# Designing a minibinder against a fungal lipase-like domain

This site asks a binder to satisfy two kinds of chemistry at once: a β-strand whose backbone needs hydrogen-bond partners, and a broad spread of aromatic and aliphatic side chains with polar groups around its rim. The target is a fungal lipase-like domain-containing protein from Tylenchina.

Target sequence: MLLWNGGIKDAFFTSKNKNPNYEIWITGHSMGGALSSLMAGYLVQMGYASSSAVKLMTFGEPRNGHKDFANRFPSLVPWAYRVVHHNDYVPHSIPQELGYQHHRNEIWYNNTMAAGDPYIECDEPESMKCSNSVPADQWSILDHGGYFNKKTSCLKSASPLLL

Starting minibinder, 79 residues: QKIMVIAFDSFGKVIIGLYFDDDGNLVDRKGKKVSPSPPKPPSKMNPQEIIQFLYDILVFFDDDDDDDDDYFSFFDLLQ

Co-folded model of the target and the binder:
């Protein structure tokens, strides 16, 4: 929200005014994933984009909203997918016991996530057929990097970060 | 279908205004190509290709040499 009020709104509308019929794809990793889902929901809620024009795909997204937000989110952004690499710790770091819940849908790579590897798609927010089935003692911060065996700069140059 | 991509890195740095040109290349709002270009337009990608493509954008954003394009400094000035 502060980024929006700090000038990102002007950058968005400059781009949108070039072609008002653009489909809008929003993506991010880790904290950027959480910001992506919030921006996607915000754009639709404010009437800046229609639900049918927004597509969201995130990687390693932490739980970023309470159950009420997660329940409302499909009406705002029906095309939305959280990609989870194997035992990535970050999607589970904020416990459901605090009232937080993932928004749907999940794409889980229960493997090393090489190009072309299969995934499991779950349309329930906290499905036990996807990564919510991973016991807490198997959660791995190292799996927060290496999506498609390609590390981001935060993992290339520093020790693994805890969220 | 014309597509605008908004990408957030792991720390919240954002790019707005990535577009596909008529040849299927991903470009910024200045028309500069963002490498690598996908092998096909998004309308012809299967789901695994879409997933890989979007993550490749995030990796490219981290590997970009235009670090002199400081989005955090720009937004800090606006705060």
């Amino acid at each position: 929200m502060l980024l929006w009020n700090g000038g990102i709104k002007d950058a968005f509308f400059t781009s949108k005014n070039k072609n008002p019929n653009y489909e809008i794809w929003i993506t991010g990793h880790s904290m950027g994933g959480a910001l992506s889902s919030l921006m996607a929901g915000y754009l639709v809620q404010m009437g800046y984009a229609s639900s049918s024009a927004v597509k969201l795909m995130t990687f390693g997204e932490p739980r970023n909203g309470h159950k009420d937000f997660a329940n409302r989110f499909p009406s705002l952004v029906p095309w939305a997918y959280r990609v989870v690499h194997h035992n990535d710790y970050v999607p589970h770091s904020i416990p459901q016991e605090l009232g937080y819940q993932h928004h749907r849908n999940e794409i889980w790579y229960n493997n090393t996530m090489a190009a072309g590897d299969p995934y499991i798609e779950c349309d329930e927010p906290e499905s036990m057929k996807c990564s919510n089935s991973v016991p807490a003692d198997q959660w791995s911060i190292l799996d927060h990097g290496g999506y498609f065996n390609k590390k981001t700069s935060c993992l290339k140059s520093a020790s693994p970060l805890l969220l | 279908q014309k597509i605008m991509v908004i990408a957030f890195d792991s720390f919240g740095k954002v790019i707005i205004g990535l577009y596909f040109d008529d040849d299927g290349n991903l470009v910024d709002r200045k028309g500069k190509k963002v490498s690598p270009s996908p092998p096909k337009p998004p309308s012809k990608m299967n789901p695994q290709e879409i997933i890989q493509f979007l993550y490749d954008i995030l990796v490219f954003f981290d590997d970009d040499d235009d670090d002199d394009d400081d989005y955090f400094s720009f937004f800090d000035l606006l705060q």

The binder's first strand pairs with the target from Glu23 to His29, while its first helix covers target Trp25, Met57, Phe59 and Phe148. All structures and changes in binding here are computed, with no measurement to confirm them. Each mutant is compared with the parent sequence, meaning the best design so far, and substitutions always refer to the binder.

## The first helix and the turn after the paired strand

With P47K + D62E, the modelled interface improves. Binder Pro47 only grazes target Tyr119, whereas lysine lies against target Tyr81 and Ile107, hydrogen-bonds to that tyrosine and forms a salt bridge with target Glu121. Lysine suits such a rim, having a greasy stem and a charged tip. Binder Glu62 keeps the aspartate's hydrogen bonds to target Ser153. The new contacts point to Lys47, although the pair cannot be separated. Both substitutions enter the parent sequence.

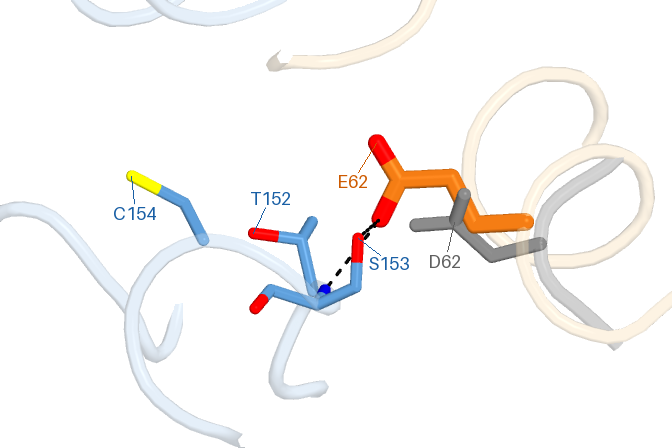
D62E beside target Thr152, Ser153 and Cys154, with the old side chain gray, the new one orange and target residues blue. The close-ups each come from a single predicted structure, whose polar contacts are dashed; some don't hold up in repeat predictions, and the text doesn't count them.

G12Q + I50S comes out far behind in the prediction. Binder Ile50 rests on target Trp25 and Trp79, while the small, polar serine hardly reaches Trp25. The new glutamine only brushes target Met31, as glycine does Leu35. Uncovering the tryptophans is a plausible cost, but replacing a flexible glycine could also strain the binder.

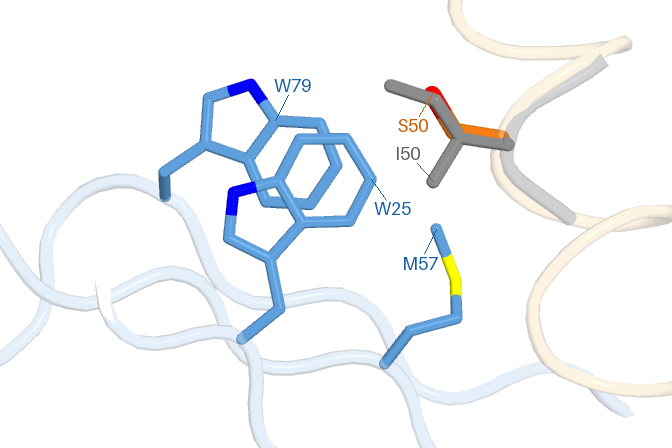
I50S with target Trp25, Met57 and Trp79.

Y55G + E62R leaves predicted binding about the same. Glycine gives up the tyrosine's packing against target Phe59, Tyr147, Phe148 and Thr152, along with its hydrogen bond to the Lys150 backbone. Arginine bonds to the backbone of target Lys151 in place of Ser153. The contacts do not explain why losing so large a ring is tolerated. Neither substitution is kept.

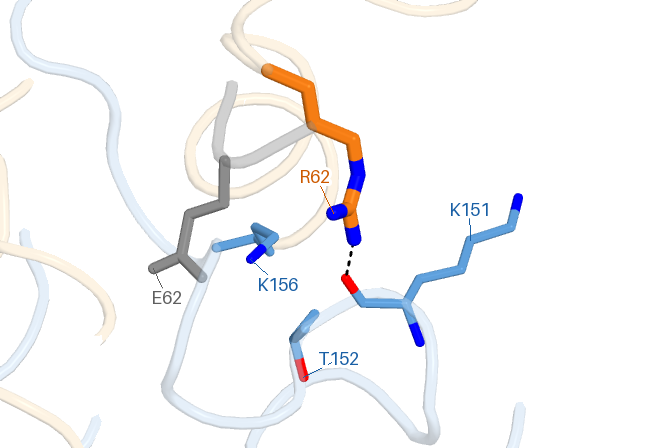
E62R near target Lys151, Thr152 and Lys156, with the old binder laid onto the new pose.

S10L + F11M is predicted to diminish binding. Leucine touches target Ser157 but has no hydroxyl to replace the serine's hydrogen bond to target His29. Methionine finds no lasting partner, where phenylalanine meets target Cys154. Binder Asp9 also loses its backbone bond to target Gly32, so the whole turn may sit less well.

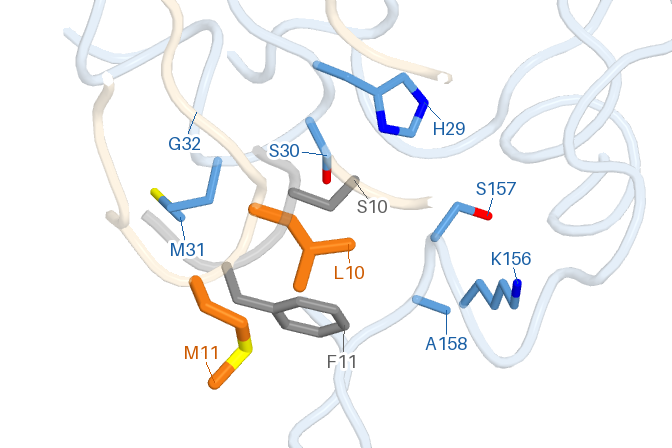
S10L + F11M among target His29 to Gly32 and Lys156 to Ala158.

## The binder's sheet and the target's N-terminal helix

I16E + F72D comes out level with the parent sequence. Glutamate still touches target Ile8 and Ala11 but lets go of Phe12, and aspartate loses the phenylalanine's contacts with target Gly7, Ile8 and Ala11. Charges are usually costly on a buried nonpolar surface, so this patch may be peripheral or partly solvated. The parent sequence stays.

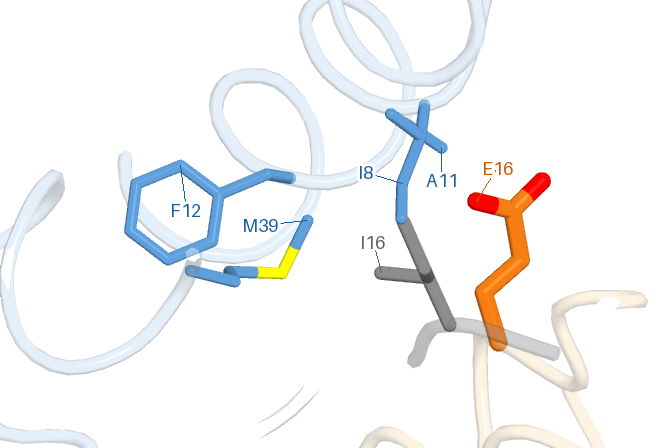
I16E facing target Ile8, Ala11, Phe12 and Met39.

For M4E + F72Y, the prediction is essentially unchanged. Binder Met4 nestles among target Phe12, Ser15, Tyr22 and Ile24. Glutamate trades that packing for a hydrogen bond to Ser15 and preserves the backbone pairing, while the new tyrosine leaves the Ile8 patch and only skims target Leu3. Fresh hydrogen bonds from binder Arg29 to target Ala11 and Ser15 may offset the losses. The pair is not carried forward.

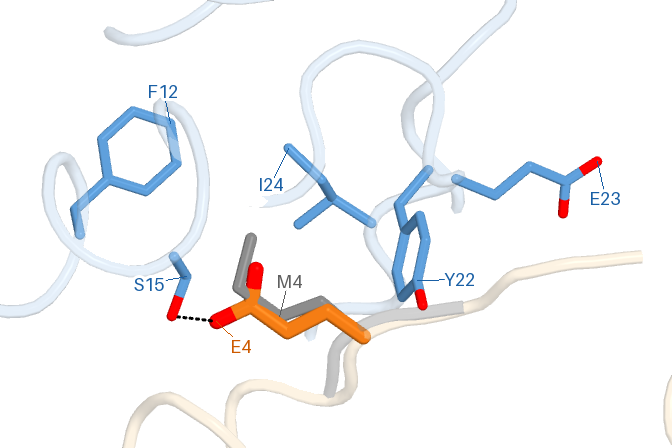
M4E with target Phe12, Ser15, Tyr22, Glu23 and Ile24.

D9L is neither superior nor inferior by the score. The backbone bond to target Gly32 disappears, leucine makes no stable contact, and binder Ser10 loses its bond to target His29. Those bonds therefore seem dispensable, and their loss alone is unlikely to explain S10L + F11M. The binder retains Asp9.

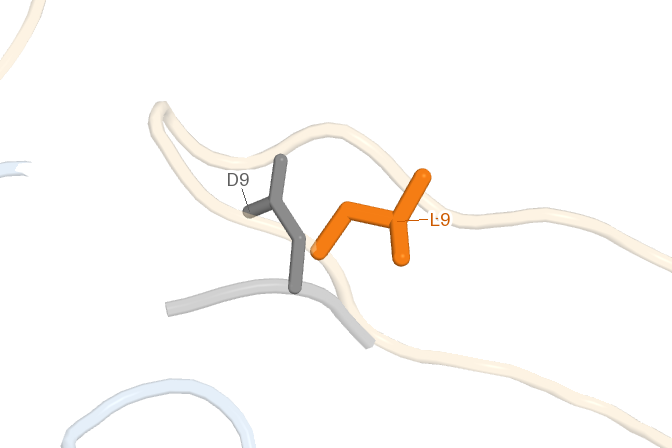
D9L, with no target residue close enough to be drawn.

F72Y alone makes no appreciable difference to the prediction. This time tyrosine covers target Gly7, Ile8 and Ala11 just as phenylalanine does, and its added hydroxyl finds no hydrogen bond on the target. Phenylalanine remains.

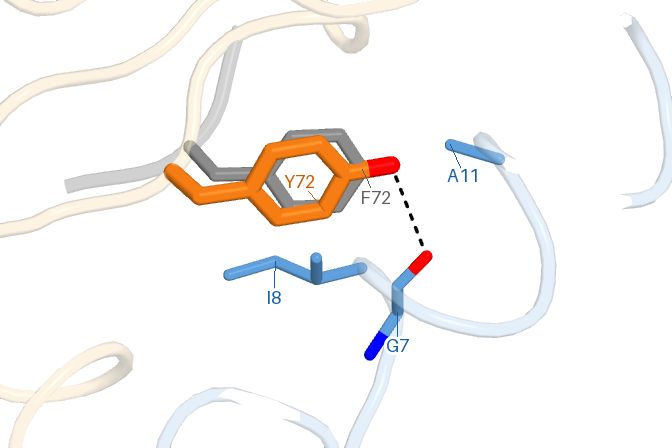
F72Y against target Gly7, Ile8 and Ala11.

With K2H, predicted binding holds steady. Histidine keeps the contact with target Tyr22 and the backbone bond to Glu23, but no longer reaches Asn19, and binder Gln1 loses its contacts. The tip of the strand appears to matter little while the main-chain pairing survives. The substitution is not adopted.

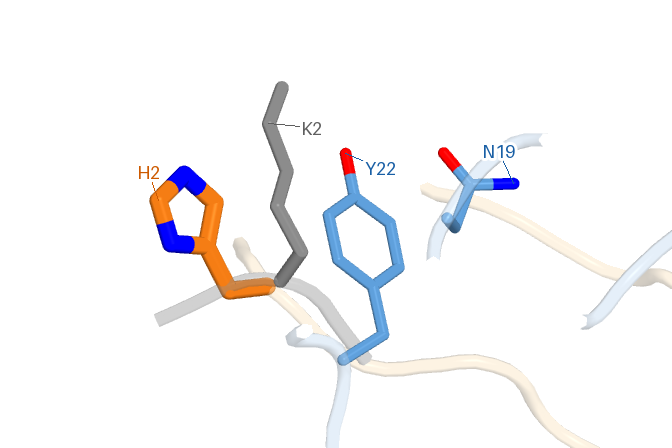
K2H beside target Asn19 and Tyr22.

## The ends of the first helix and the binder's loops

R29K + K47I is inferior by the score. Binder Arg29 is only marginally in contact, and its replacement has no regular partner. Isoleucine at binder position 47 packs against target Met57, Tyr81 and Ile107, but can supply neither the hydrogen bond to Tyr81 nor the salt bridge to Glu121. Losing those polar links is the likelier cause, though it is not isolated.

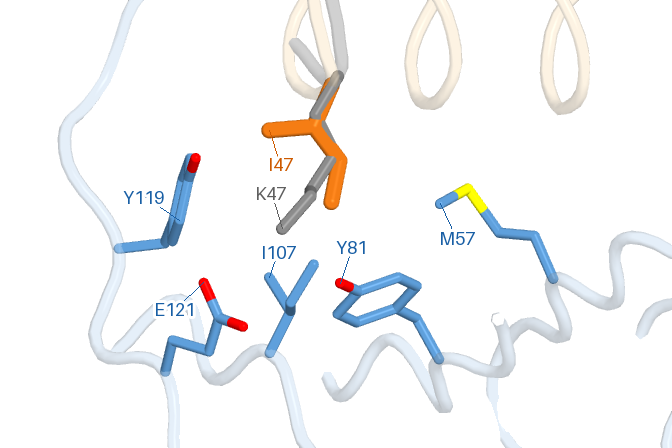
K47I among target Met57, Tyr81, Ile107, Tyr119 and Glu121.

Under I3N + K47W, the modelled interface deteriorates sharply. Tryptophan spreads over target Met57, Trp79, Tyr81 and Tyr119, again at the expense of the lysine's polar bonds. Asparagine still touches target Trp25, but puts an amide where isoleucine offers a nonpolar, strand-favoring side chain, and binder Gln1 loses its contacts. Either substitution could contribute.

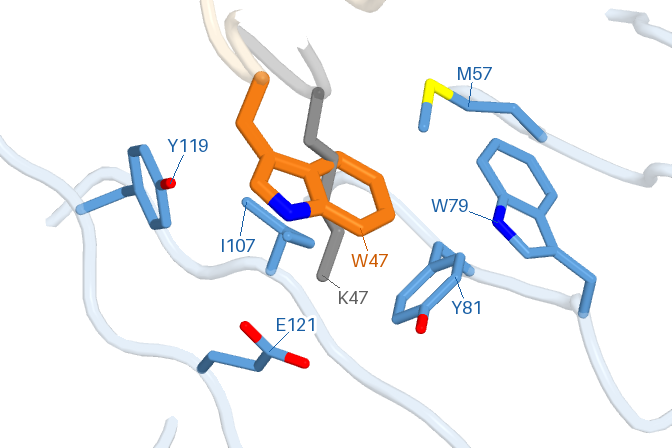
K47W with target Met57, Trp79, Tyr81, Ile107, Tyr119 and Glu121.

D9S + E62D comes out behind in the prediction. Serine preserves the backbone bond to target Gly32. The shorter aspartate touches target Thr152 and Ser153 without the glutamate's hydrogen bonds. That is at most a partial explanation, since aspartate makes those bonds in the starting design and the arginine mutant does without them.

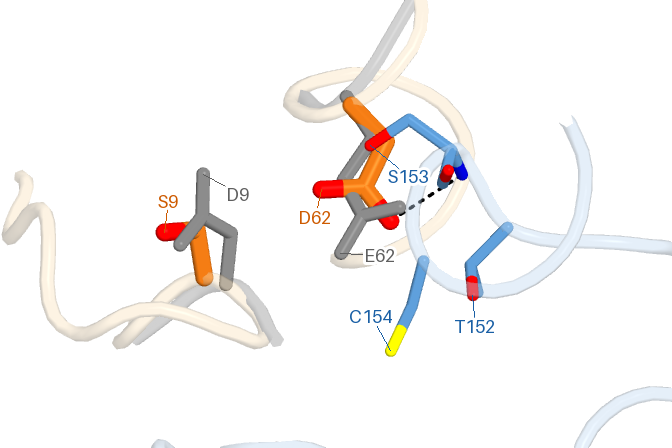
E62D and D9S, with target Thr152, Ser153 and Cys154.

S35E is predicted to boost binding. Neither serine nor glutamate at this loop position has a persistent contact with the target, so the effect is presumably indirect. Elsewhere, binder Phe20 and Met45 settle onto target Trp25 and binder Gln79 pairs with the backbone of target Leu2, while some packing on target Phe12, Ile24 and Cys154 is lost. A shift in the loop or a longer-range charge effect is possible. Glu35 joins the parent sequence.

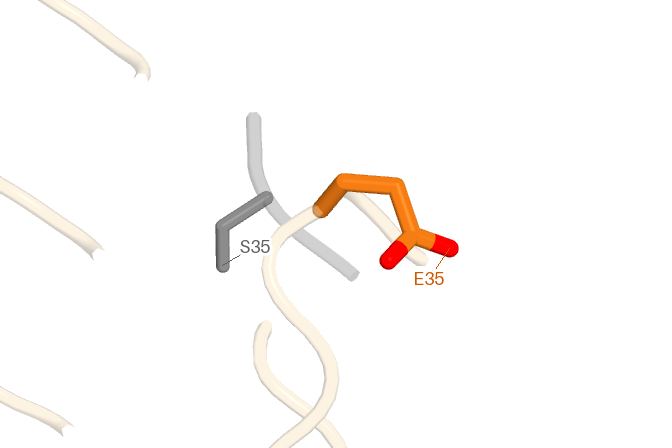
S35E, with no target residue near enough to be shown.

F11I ties with this new parent sequence in the prediction. Binder Phe11 now lies against target Ser153 and Lys156, and isoleucine holds on to neither. The ring seems to add little on this polar edge, which casts some suspicion on S10L in the earlier pair. The parent sequence is unchanged.

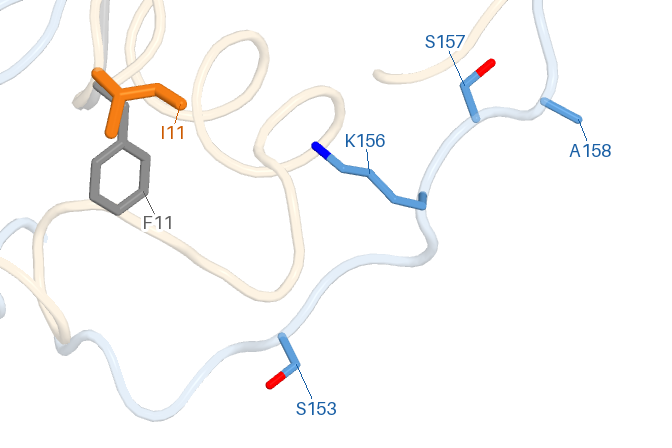
F11I near target Ser153, Lys156, Ser157 and Ala158.

K47I + E62A is predicted to diminish binding. Isoleucine retains the packing on target Tyr81 and Ile107 but drops the hydrogen bond and salt bridge. Alanine touches target Thr152 and loses Ser153. Every mutant that replaces binder Lys47 has fallen behind, each with a different companion, which suggests that its charged tip matters.

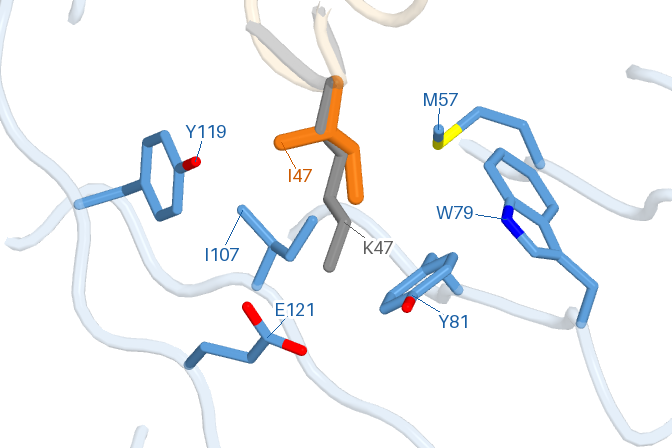
K47I beside target Met57, Trp79, Tyr81, Ile107, Tyr119 and Glu121.

## The surface around target Trp25 and the outer contacts

L54F is far inferior by the score. Binder Leu54 sits among target Trp25, Thr27, Met57 and Phe59, and phenylalanine touches all of these plus Trp79. However, binder Met45 comes off target Trp25 and binder Phe8 off target Ile26. The larger, rigid ring probably crowds a space that leucine already fills, so touching more residues need not mean a better fit.

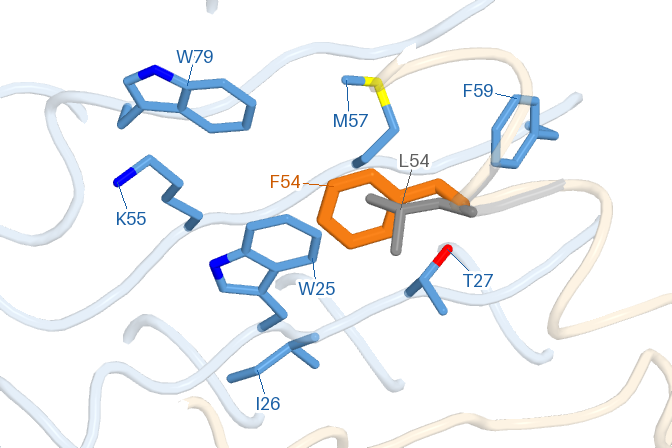
L54F among target Trp25, Thr27, Met57, Phe59 and Trp79.

E62G + F72Y leaves the modelled interface about as good as before. Glycine keeps only a faint contact with target Ser153, and tyrosine loses the phenylalanine's hold on target Gly7 and Ile8. Neither side chain appears essential, in line with earlier mutants. The pair is not retained.

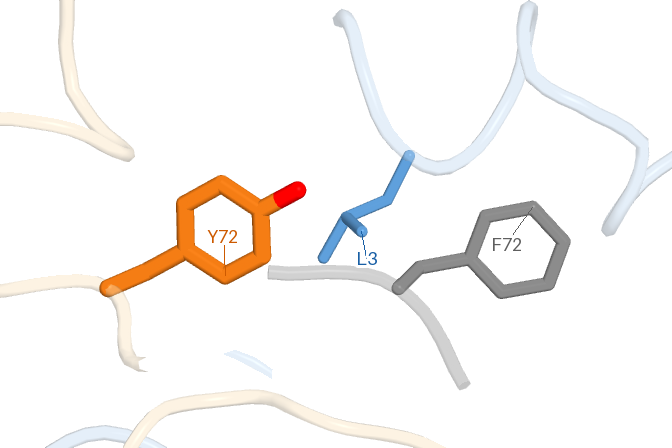
F72Y with target Leu3, the old binder laid onto the new pose.

P42M comes out behind in the prediction. Both residues touch target Trp25, but with methionine, binder Phe20 and Met45 lose that ring. Proline restricts the backbone and may hold the loop in a shape that gathers these side chains around the tryptophan.

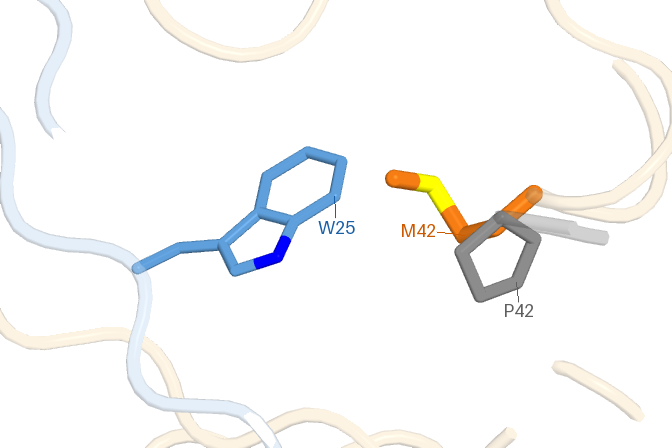
P42M next to target Trp25.

## What this target wants from a binder

The best design carries S35E + P47K + D62E. It comes out far ahead of the start in the prediction, and its interface is modelled with confidence.

Final sequence: QKIMVIAFDSFGKVIIGLYFDDDGNLVDRKGKKVEPSPPKPPSKMNKQEIIQFLYDILVFFEDDDDDDDDYFSFFDLLQ

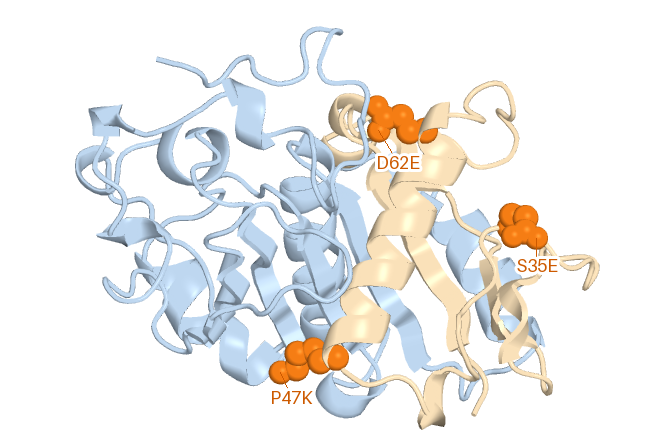
The whole final complex, with the target pale blue, the binder pale orange and the side chains that differ from the start as orange spheres.

The predictions favor a binder strand paired along target Glu23 to His29, with Ile6 and Phe8 supplying nonpolar cover, and a helix presenting Ile50, Ile51, Leu54 and Leu58 to the target's sheet. Of these binder positions, only 50 and 54 are tested: the first appears to want a hydrophobic side chain, and the second strongly prefers leucine to phenylalanine. The predictions also favor lysine at binder position 47, reaching target Tyr81 and Glu121, proline at 42, and glutamate at 35, whose benefit has no direct contact to explain it.

Binder positions 2, 9, 11 and 72 each tolerate a single substitution without gain, and the evidence at 62 is mixed. The changes to avoid are an aromatic ring at 54 and a flexible methionine at 42 and, judging from paired substitutions, a hydrophobic residue at 47, polar residues at 3 and 50, and leucine at 10.